Point mutations in a nanobody modelled against a DUF4398 protein

Target, a DUF4398 domain-containing protein from Verrucomicrobiaceae: MKQILIIACTFLFVACGPDRARLRTELQSIEAEMVQLRIAAEQQRAQMDQAEFNVFIGSFAAGYGATSGDYELAKDGVGTAVDSSRQYDVSKYSHEQLKQRYDTLATRRTEIVTQLN

Starting nanobody (VHH): EVQLVESGGGLVQAGESLRLSCAASGSTSSIITMGWYRQPPGKQREGVAAIRIGDSIKYAESVKGRFAISKANAKNTVYLQMNSLRPEDTAVYYCKVIVGSRDYWGQGTQVTVSS

In silico complex, binder last:
Amino acid sequence: MKQILIIACTFLFVACGPDRARLRTELQSIEAEMVQLRIAAEQQRAQMDQAEFNVFIGSFAAGYGATSGDYELAKDGVGTAVDSSRQYDVSKYSHEQLKQRYDTLATRRTEIVTQLN
Amino acid sequence: EVQLVESGGGLVQAGESLRLSCAASGSTSSIITMGWYRQPPGKQREGVAAIRIGDSIKYAESVKGRFAISKANAKNTVYLQMNSLRPEDTAVYYCKVIVGSRDYWGQGTQVTVSS
């Protein structure tokens, strides 16, 4: 009776089951965040691509306006190119931050998968 | 001062092709750039393809190799050949031209790609 109760209490405090359950929960959370990070990174890459598209438009308008004497076109073209170059840099920085977070989670994910095997 | 009329949109299945046309009329002698933009459902309008007066071309990365822009200068018309269409190409497609310091936009044509 006393030995059975002691063994049962000892097995109840062994963390084998709760540790694995906690790791599985953390793994699910990590994998969900990694999906969201990939989606956000693709959005930032799309913003970088659109910024390059707008630099193509603005830089041509700037050069054409300057050489043709259309100084309003030249000014608008420069403004577009400058604003779009700033957007590119912002989106690139955001993409790099998302990638760093993703790589950190990927390392932790691998660690958990190894622990569960 | 410039009017744009798009045509060629419609409903197609994935993998099929469509060709869009945009005819410019009015004061068209100063057109420096012609291009195509699209607005997918619930998203911002994005550039797809543009062609400059000197015939240099830019594509969005998402369409490169599938879409081809061209123009017929005698008709003041720009075309977008869209091949290997995907459901994510579903959008309202707009023609834009740059004339001097002003942008002119078409009314848009719906392209719907079903799986």

The site was a largely helical surface on which the target's hydrophobic Phe53, Phe56, Ile57, Phe60, Tyr64 and Leu73 were flanked by the acidic Asp49, Glu52, Asp70 and Glu72. The starting nanobody met target Tyr64 and Leu73 with CDR1, the three phenylalanines with CDR2, and Glu72 with CDR3, while its framework lay against target Asp49, Gln50 and Phe53. Residues are numbered sequentially along each chain, not by an antibody scheme.

Binding was never measured; all structures and outcomes here are computed predictions. Each design was made from and compared with the parent, meaning the best design up to that point.

With threonine in place of Ser101 in CDR3, the design ranked lower than the starting nanobody. The serine had rested against target Glu72, whereas the mutant could not be placed on the target with confidence. Threonine adds only a methyl group, and there were no reliable contacts to show why it mattered.

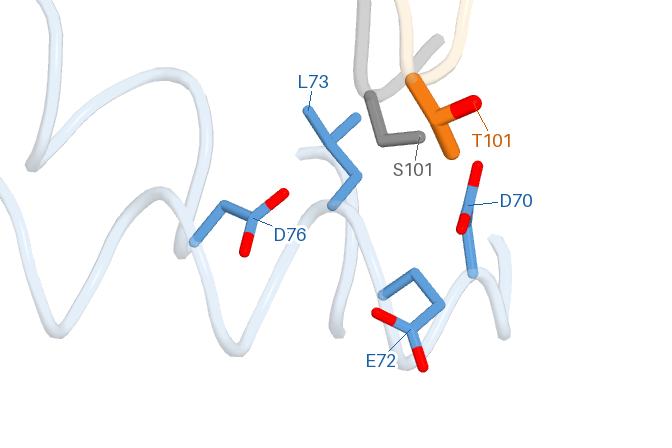
Threonine (orange) in place of binder Ser101 (gray), with target Asp70, Glu72, Leu73 and Asp76 in blue. These views use one predicted model apiece and draw its polar contacts as dashes; the text counts only contacts that most of the models share.

Leucine in place of Thr33 in CDR1 left predicted affinity essentially unchanged. The threonine had only grazed target Ile57 and Phe60, and the longer leucine settled against Ile57. Next door, binder Ile32 exchanged target Ala61 for Phe60. This repacking brought no net advantage, and the starting nanobody remained the parent.

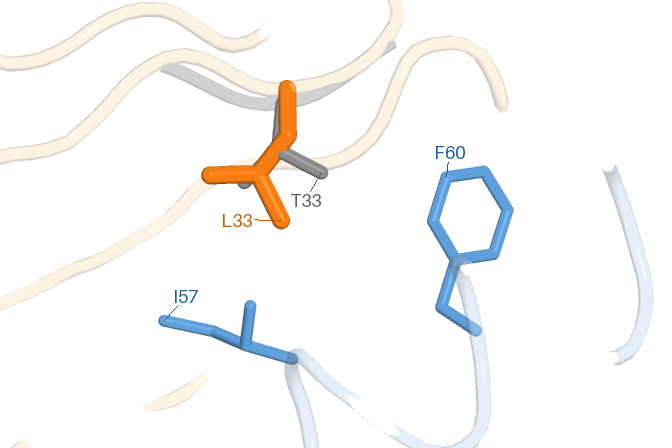
Leucine in place of binder Thr33, beside target Ile57 and Phe60.

Leucine in place of Arg52 in CDR2 gave a higher predicted affinity. The arginine had lain against target Phe56 and Phe60 and formed a hydrogen bond to the Phe56 backbone. Leucine gave up that bond but kept both rings, and binder Ile32 again shifted from target Ala61 to Phe60. A nonpolar side chain probably suits this aromatic patch because it covers the rings without the cost of partly burying a charge. This design became the parent.

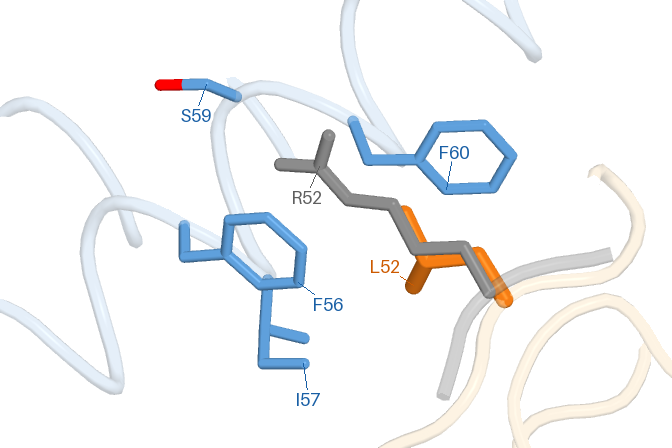
Leucine in place of binder Arg52, with target Phe56, Ile57, Ser59 and Phe60.

A design combining leucine in place of Thr33, phenylalanine in place of Ile53 and isoleucine in place of Ser101, one mutation in each CDR, ranked far lower. Leu33 reached target Ile57, the new phenylalanine retained target Phe60 and Tyr64, and Ile101 touched target Leu73 as well as Glu72. These contacts did not explain the drop, and no single mutation could be blamed.

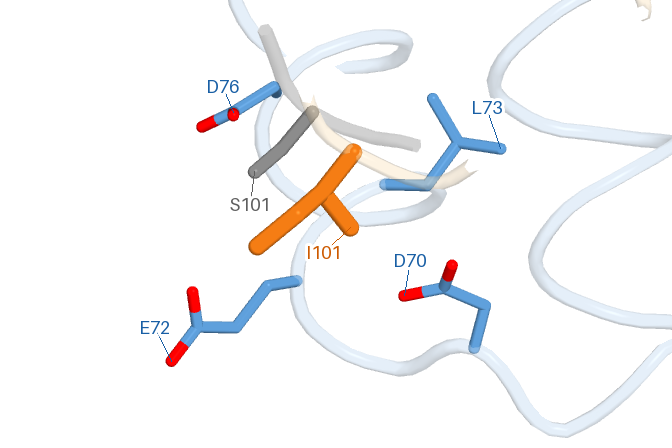
Isoleucine in place of binder Ser101, near target Asp70, Glu72, Leu73 and Asp76.

Leucine in place of Thr33, now alone on the Leu52 parent, ranked higher and was carried forward. As before, a glancing approach to target Ile57 and Phe60 became hydrophobic packing against Ile57. The same mutation had been neutral alongside binder Arg52, so its value appeared to depend on the residue at position 52, which shares target Phe60 with CDR1.

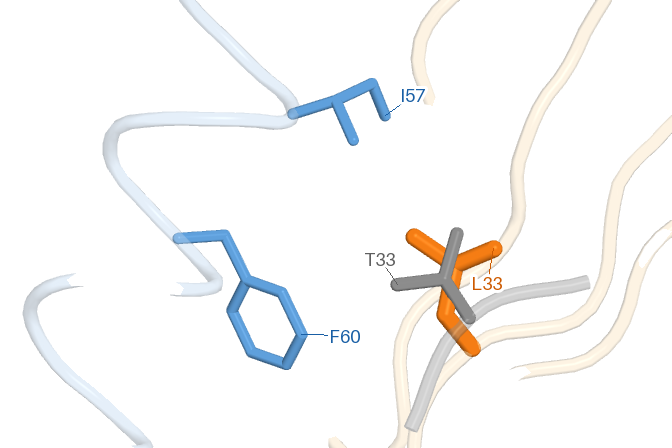
Leucine in place of binder Thr33, shown with target Ile57 and Phe60.

With arginine in place of Leu33, isoleucine in place of Leu52 and arginine in place of Lys58, predicted affinity was much lower. In the parent, these positions had together covered target Phe53, Phe56, Ile57 and Phe60; the mutant had no dependable binding mode. A charge facing target Ile57 was a plausible liability, but the three effects were not separated.

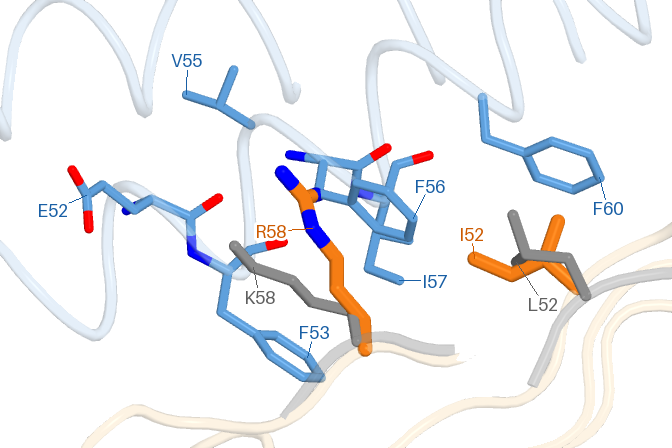
Arginine in place of binder Lys58 and isoleucine in place of Leu52, laid onto the parent's pose, with target Glu52, Phe53, Phe56 and Phe60.

The design with serine in place of Leu33, arginine in place of Leu52 and proline in place of Ser101 was expected to be a much weaker binder. Its position on the target was uncertain. It removed two leucines from the hydrophobic patch, along with a serine that in this parent touched target Leu73 and made a backbone hydrogen bond to target Asp70. Arginine had already ranked below leucine at binder position 52, but its share of this loss was unknown.

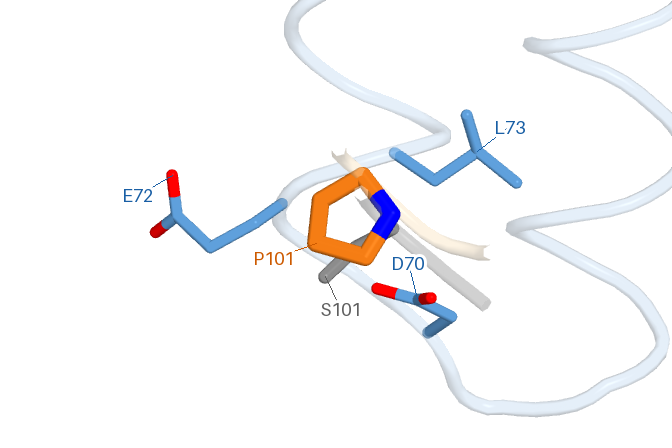
Proline in place of binder Ser101, near target Asp70, Glu72 and Leu73.

On its own, serine in place of Leu33 ranked far below the parent. The leucine had leaned on target Ile57, whereas serine made no consistent contact with the target. It was probably too short and polar to cover that surface, and this mutation could have accounted for much of the preceding loss.

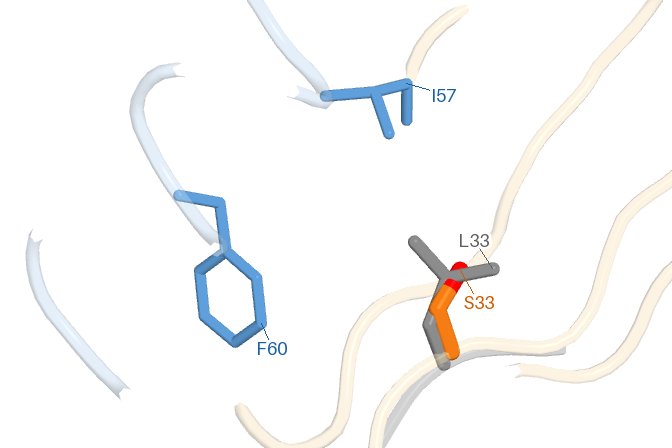
Serine in place of binder Leu33, with target Ile57 and Phe60.

Proline in place of Ser101, also alone, ranked level with the parent and was not kept. The backbone hydrogen bond to target Asp70 disappeared, while the proline ring lay against both Glu72 and Leu73. Either the bond was worth little or the added packing made up for it.

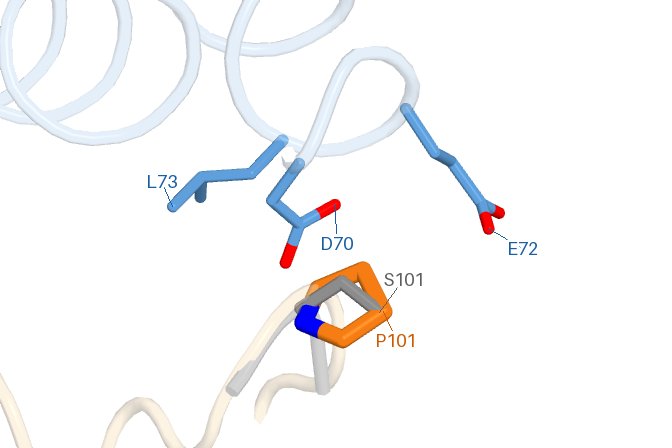
Proline in place of binder Ser101, shown with target Asp70, Glu72 and Leu73.

Tryptophan in place of Lys58 in CDR2 lowered predicted affinity sharply. The lysine had run alongside target Phe53 and Phe56, and no reliable complex emerged for the mutant. Although charged at its tip, lysine has a slender, flexible hydrocarbon stem that can pack against aromatic rings. A broad, rigid indole may not have fitted the same space.

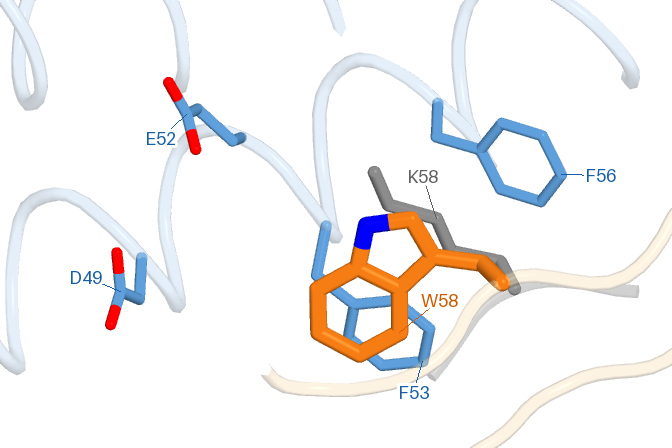
Tryptophan in place of binder Lys58, with target Asp49, Glu52, Phe53 and Phe56.

Valine in place of Leu52 was expected to give a stronger binder, and this design became the parent. Both side chains touched target Phe56 and Phe60, so the contacts alone did not account for the gain. The more compact valine may have let CDR2 sit more comfortably against the rings while keeping the surface nonpolar.

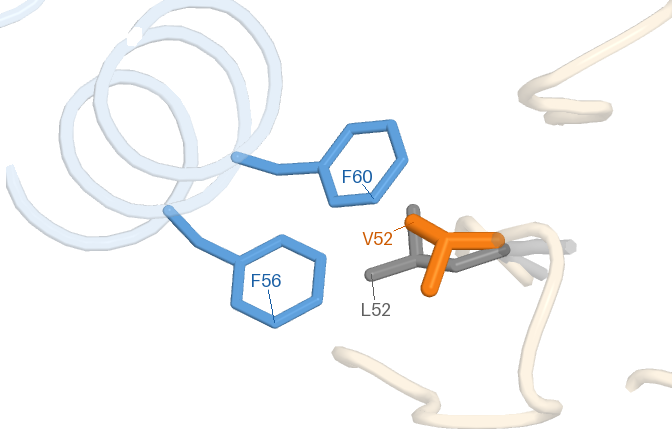
Valine in place of binder Leu52, beside target Phe56 and Phe60.

Valine in place of Ile32, isoleucine in place of Leu33 and serine in place of Gly54 together ranked higher, and all three were carried forward. In CDR1, Val32 preserved the contacts with target Phe60, Tyr64 and Leu73, and Ile33 engaged Phe60 in addition to Ile57. In CDR2, Ser54 just brushed target Phe60, where glycine had made no lasting contact. A closer fit around Phe60 was a reasonable interpretation, though the gain could not be assigned to any one mutation.

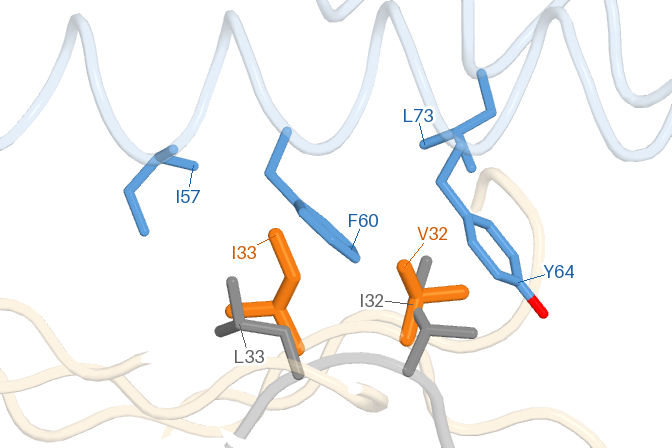
Valine in place of binder Ile32 and isoleucine in place of Leu33, with target Ile57, Phe60, Tyr64 and Leu73.

With tyrosine in place of Val52, tryptophan in place of Ser54 and lysine in place of Ser101, the design ranked far lower. The parent's contacts with target Phe56, Phe60, Glu72 and Leu73 gave way to an ill-defined complex. Two large rings may have crowded CDR2, and any attraction between the lysine and the nearby target acids was not enough to rescue the design.

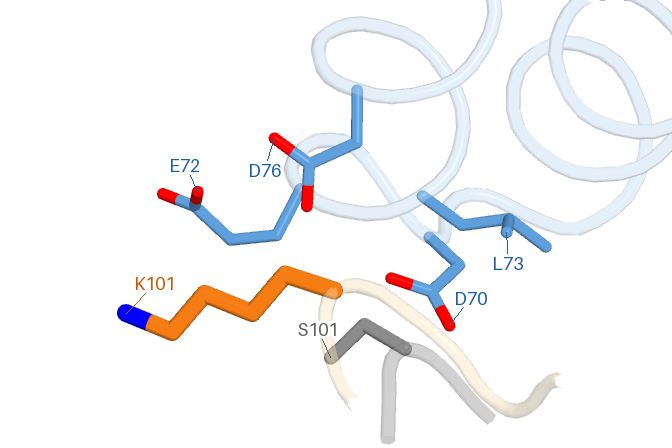
Lysine in place of binder Ser101, near target Asp70, Glu72, Leu73 and Asp76.

Phenylalanine in place of Ser101 gave a much lower predicted affinity. In this parent the serine touched target Glu72 and Leu73, but the phenylalanine kept only Glu72. A bulky nonpolar ring was probably a poor match for this acidic edge of the site.

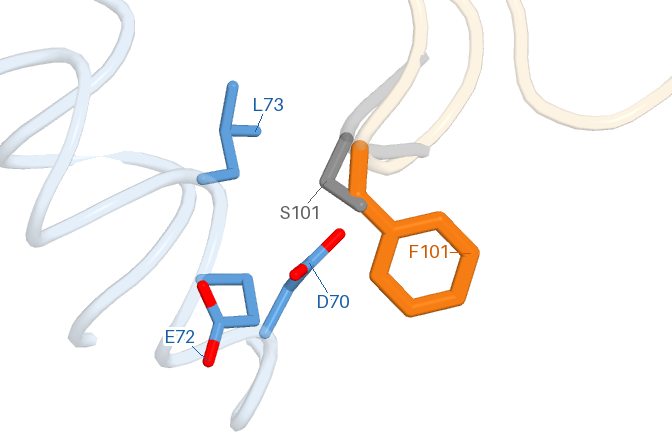
Phenylalanine in place of binder Ser101, with target Asp70, Glu72 and Leu73.

Arginine in place of Gly100 in CDR3 made no appreciable difference to the ranking, and the glycine was retained. It had scarcely reached target Asp70 and Leu73, whereas arginine lay against Asp70 and formed a salt bridge with it. The cost of ordering and partly dehydrating a long charged side chain may have cancelled that attraction.

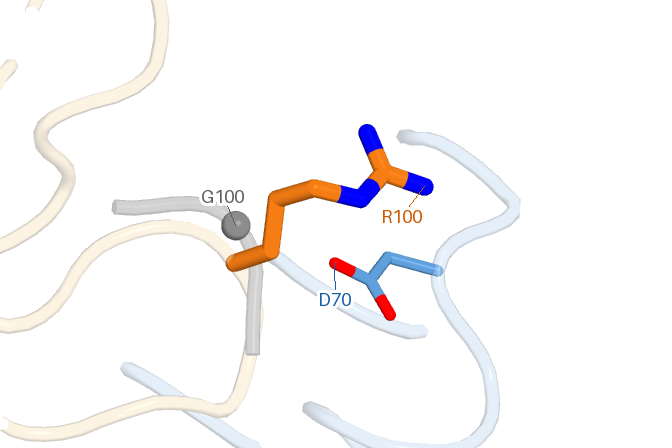
Arginine in place of binder Gly100, beside target Asp70.

With asparagine in place of Ser101, predicted affinity was about the same, and the parent stood. Both residues contacted target Glu72 and Leu73, consistent with one small polar side chain standing in for another.

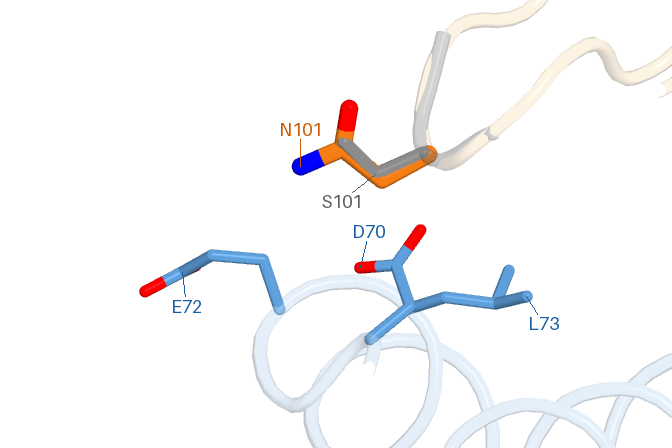
Asparagine in place of binder Ser101, with target Asp70, Glu72 and Leu73.

Tyrosine in place of Val52, as a single mutation, was expected to make a far weaker binder. The valine had bridged target Phe56 and Phe60, while tyrosine met Ile57 and Phe60. Binder Ser54 now pressed on target Phe60, but binder Ser56 lost its contact with target Phe56. The large ring seemed to displace CDR2 from Phe56, which may also have contributed to the loss in the triple mutant containing it.

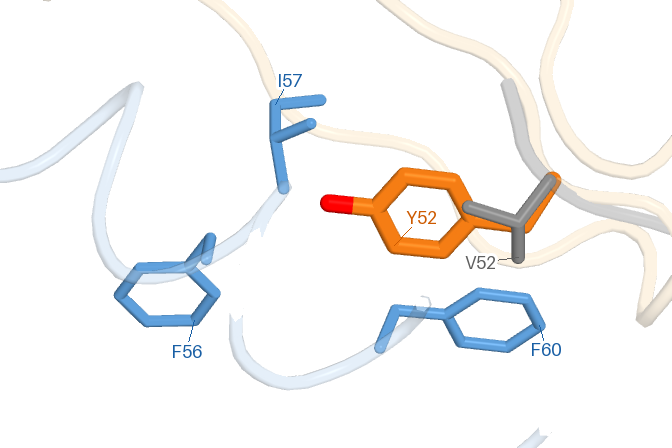
Tyrosine in place of binder Val52, with target Phe56, Ile57 and Phe60.

The best design overall carried valine in place of Ile32, isoleucine in place of Thr33, valine in place of Arg52 and serine in place of Gly54. It ranked far higher than the starting nanobody, and its interface was predicted with confidence.

Final nanobody: EVQLVESGGGLVQAGESLRLSCAASGSTSSIVIMGWYRQPPGKQREGVAAIVISDSIKYAESVKGRFAISKANAKNTVYLQMNSLRPEDTAVYYCKVIVGSRDYWGQGTQVTVSS

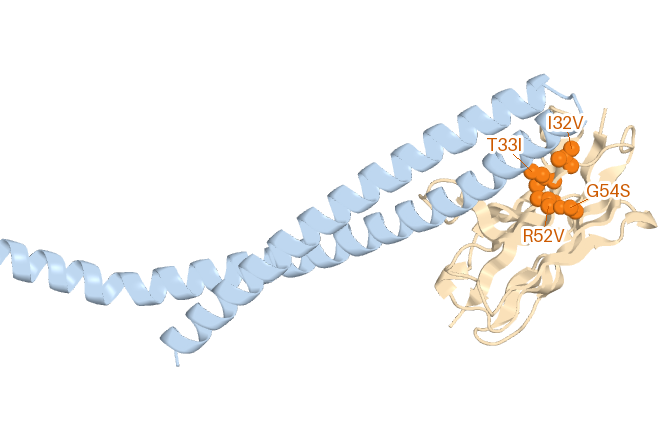
The final complex, with the target in pale blue, the binder in pale orange and the side chains that differ from the start as orange spheres.

Taken together, the predictions favored compact aliphatic side chains over the target's Phe56, Ile57 and Phe60. At binder position 52, valine ranked above leucine and leucine above arginine, while tyrosine was strongly disfavored. Position 33 did best with a hydrophobic residue long enough to reach target Ile57, either leucine (once Arg52 was gone) or isoleucine (tested only in combination). Binder Val32 and Ile53 extended this surface toward target Tyr64. Binder Tyr37, Ala50 and the slender Lys58 covered target Phe53, and framework Glu46, Gly47 and Glu61 held the Asp49 and Gln50 end of the site.

The predictions argued against serine at binder position 33 and against large aromatic rings at 52, 58 or 101, despite the aromatic character of the target. At the acidic edge, a salt bridge from position 100 added nothing, and position 101 accepted serine, asparagine or proline but fared worse with threonine. The modelled gains came from CDR1 and CDR2, where they met the target's hydrophobic patch.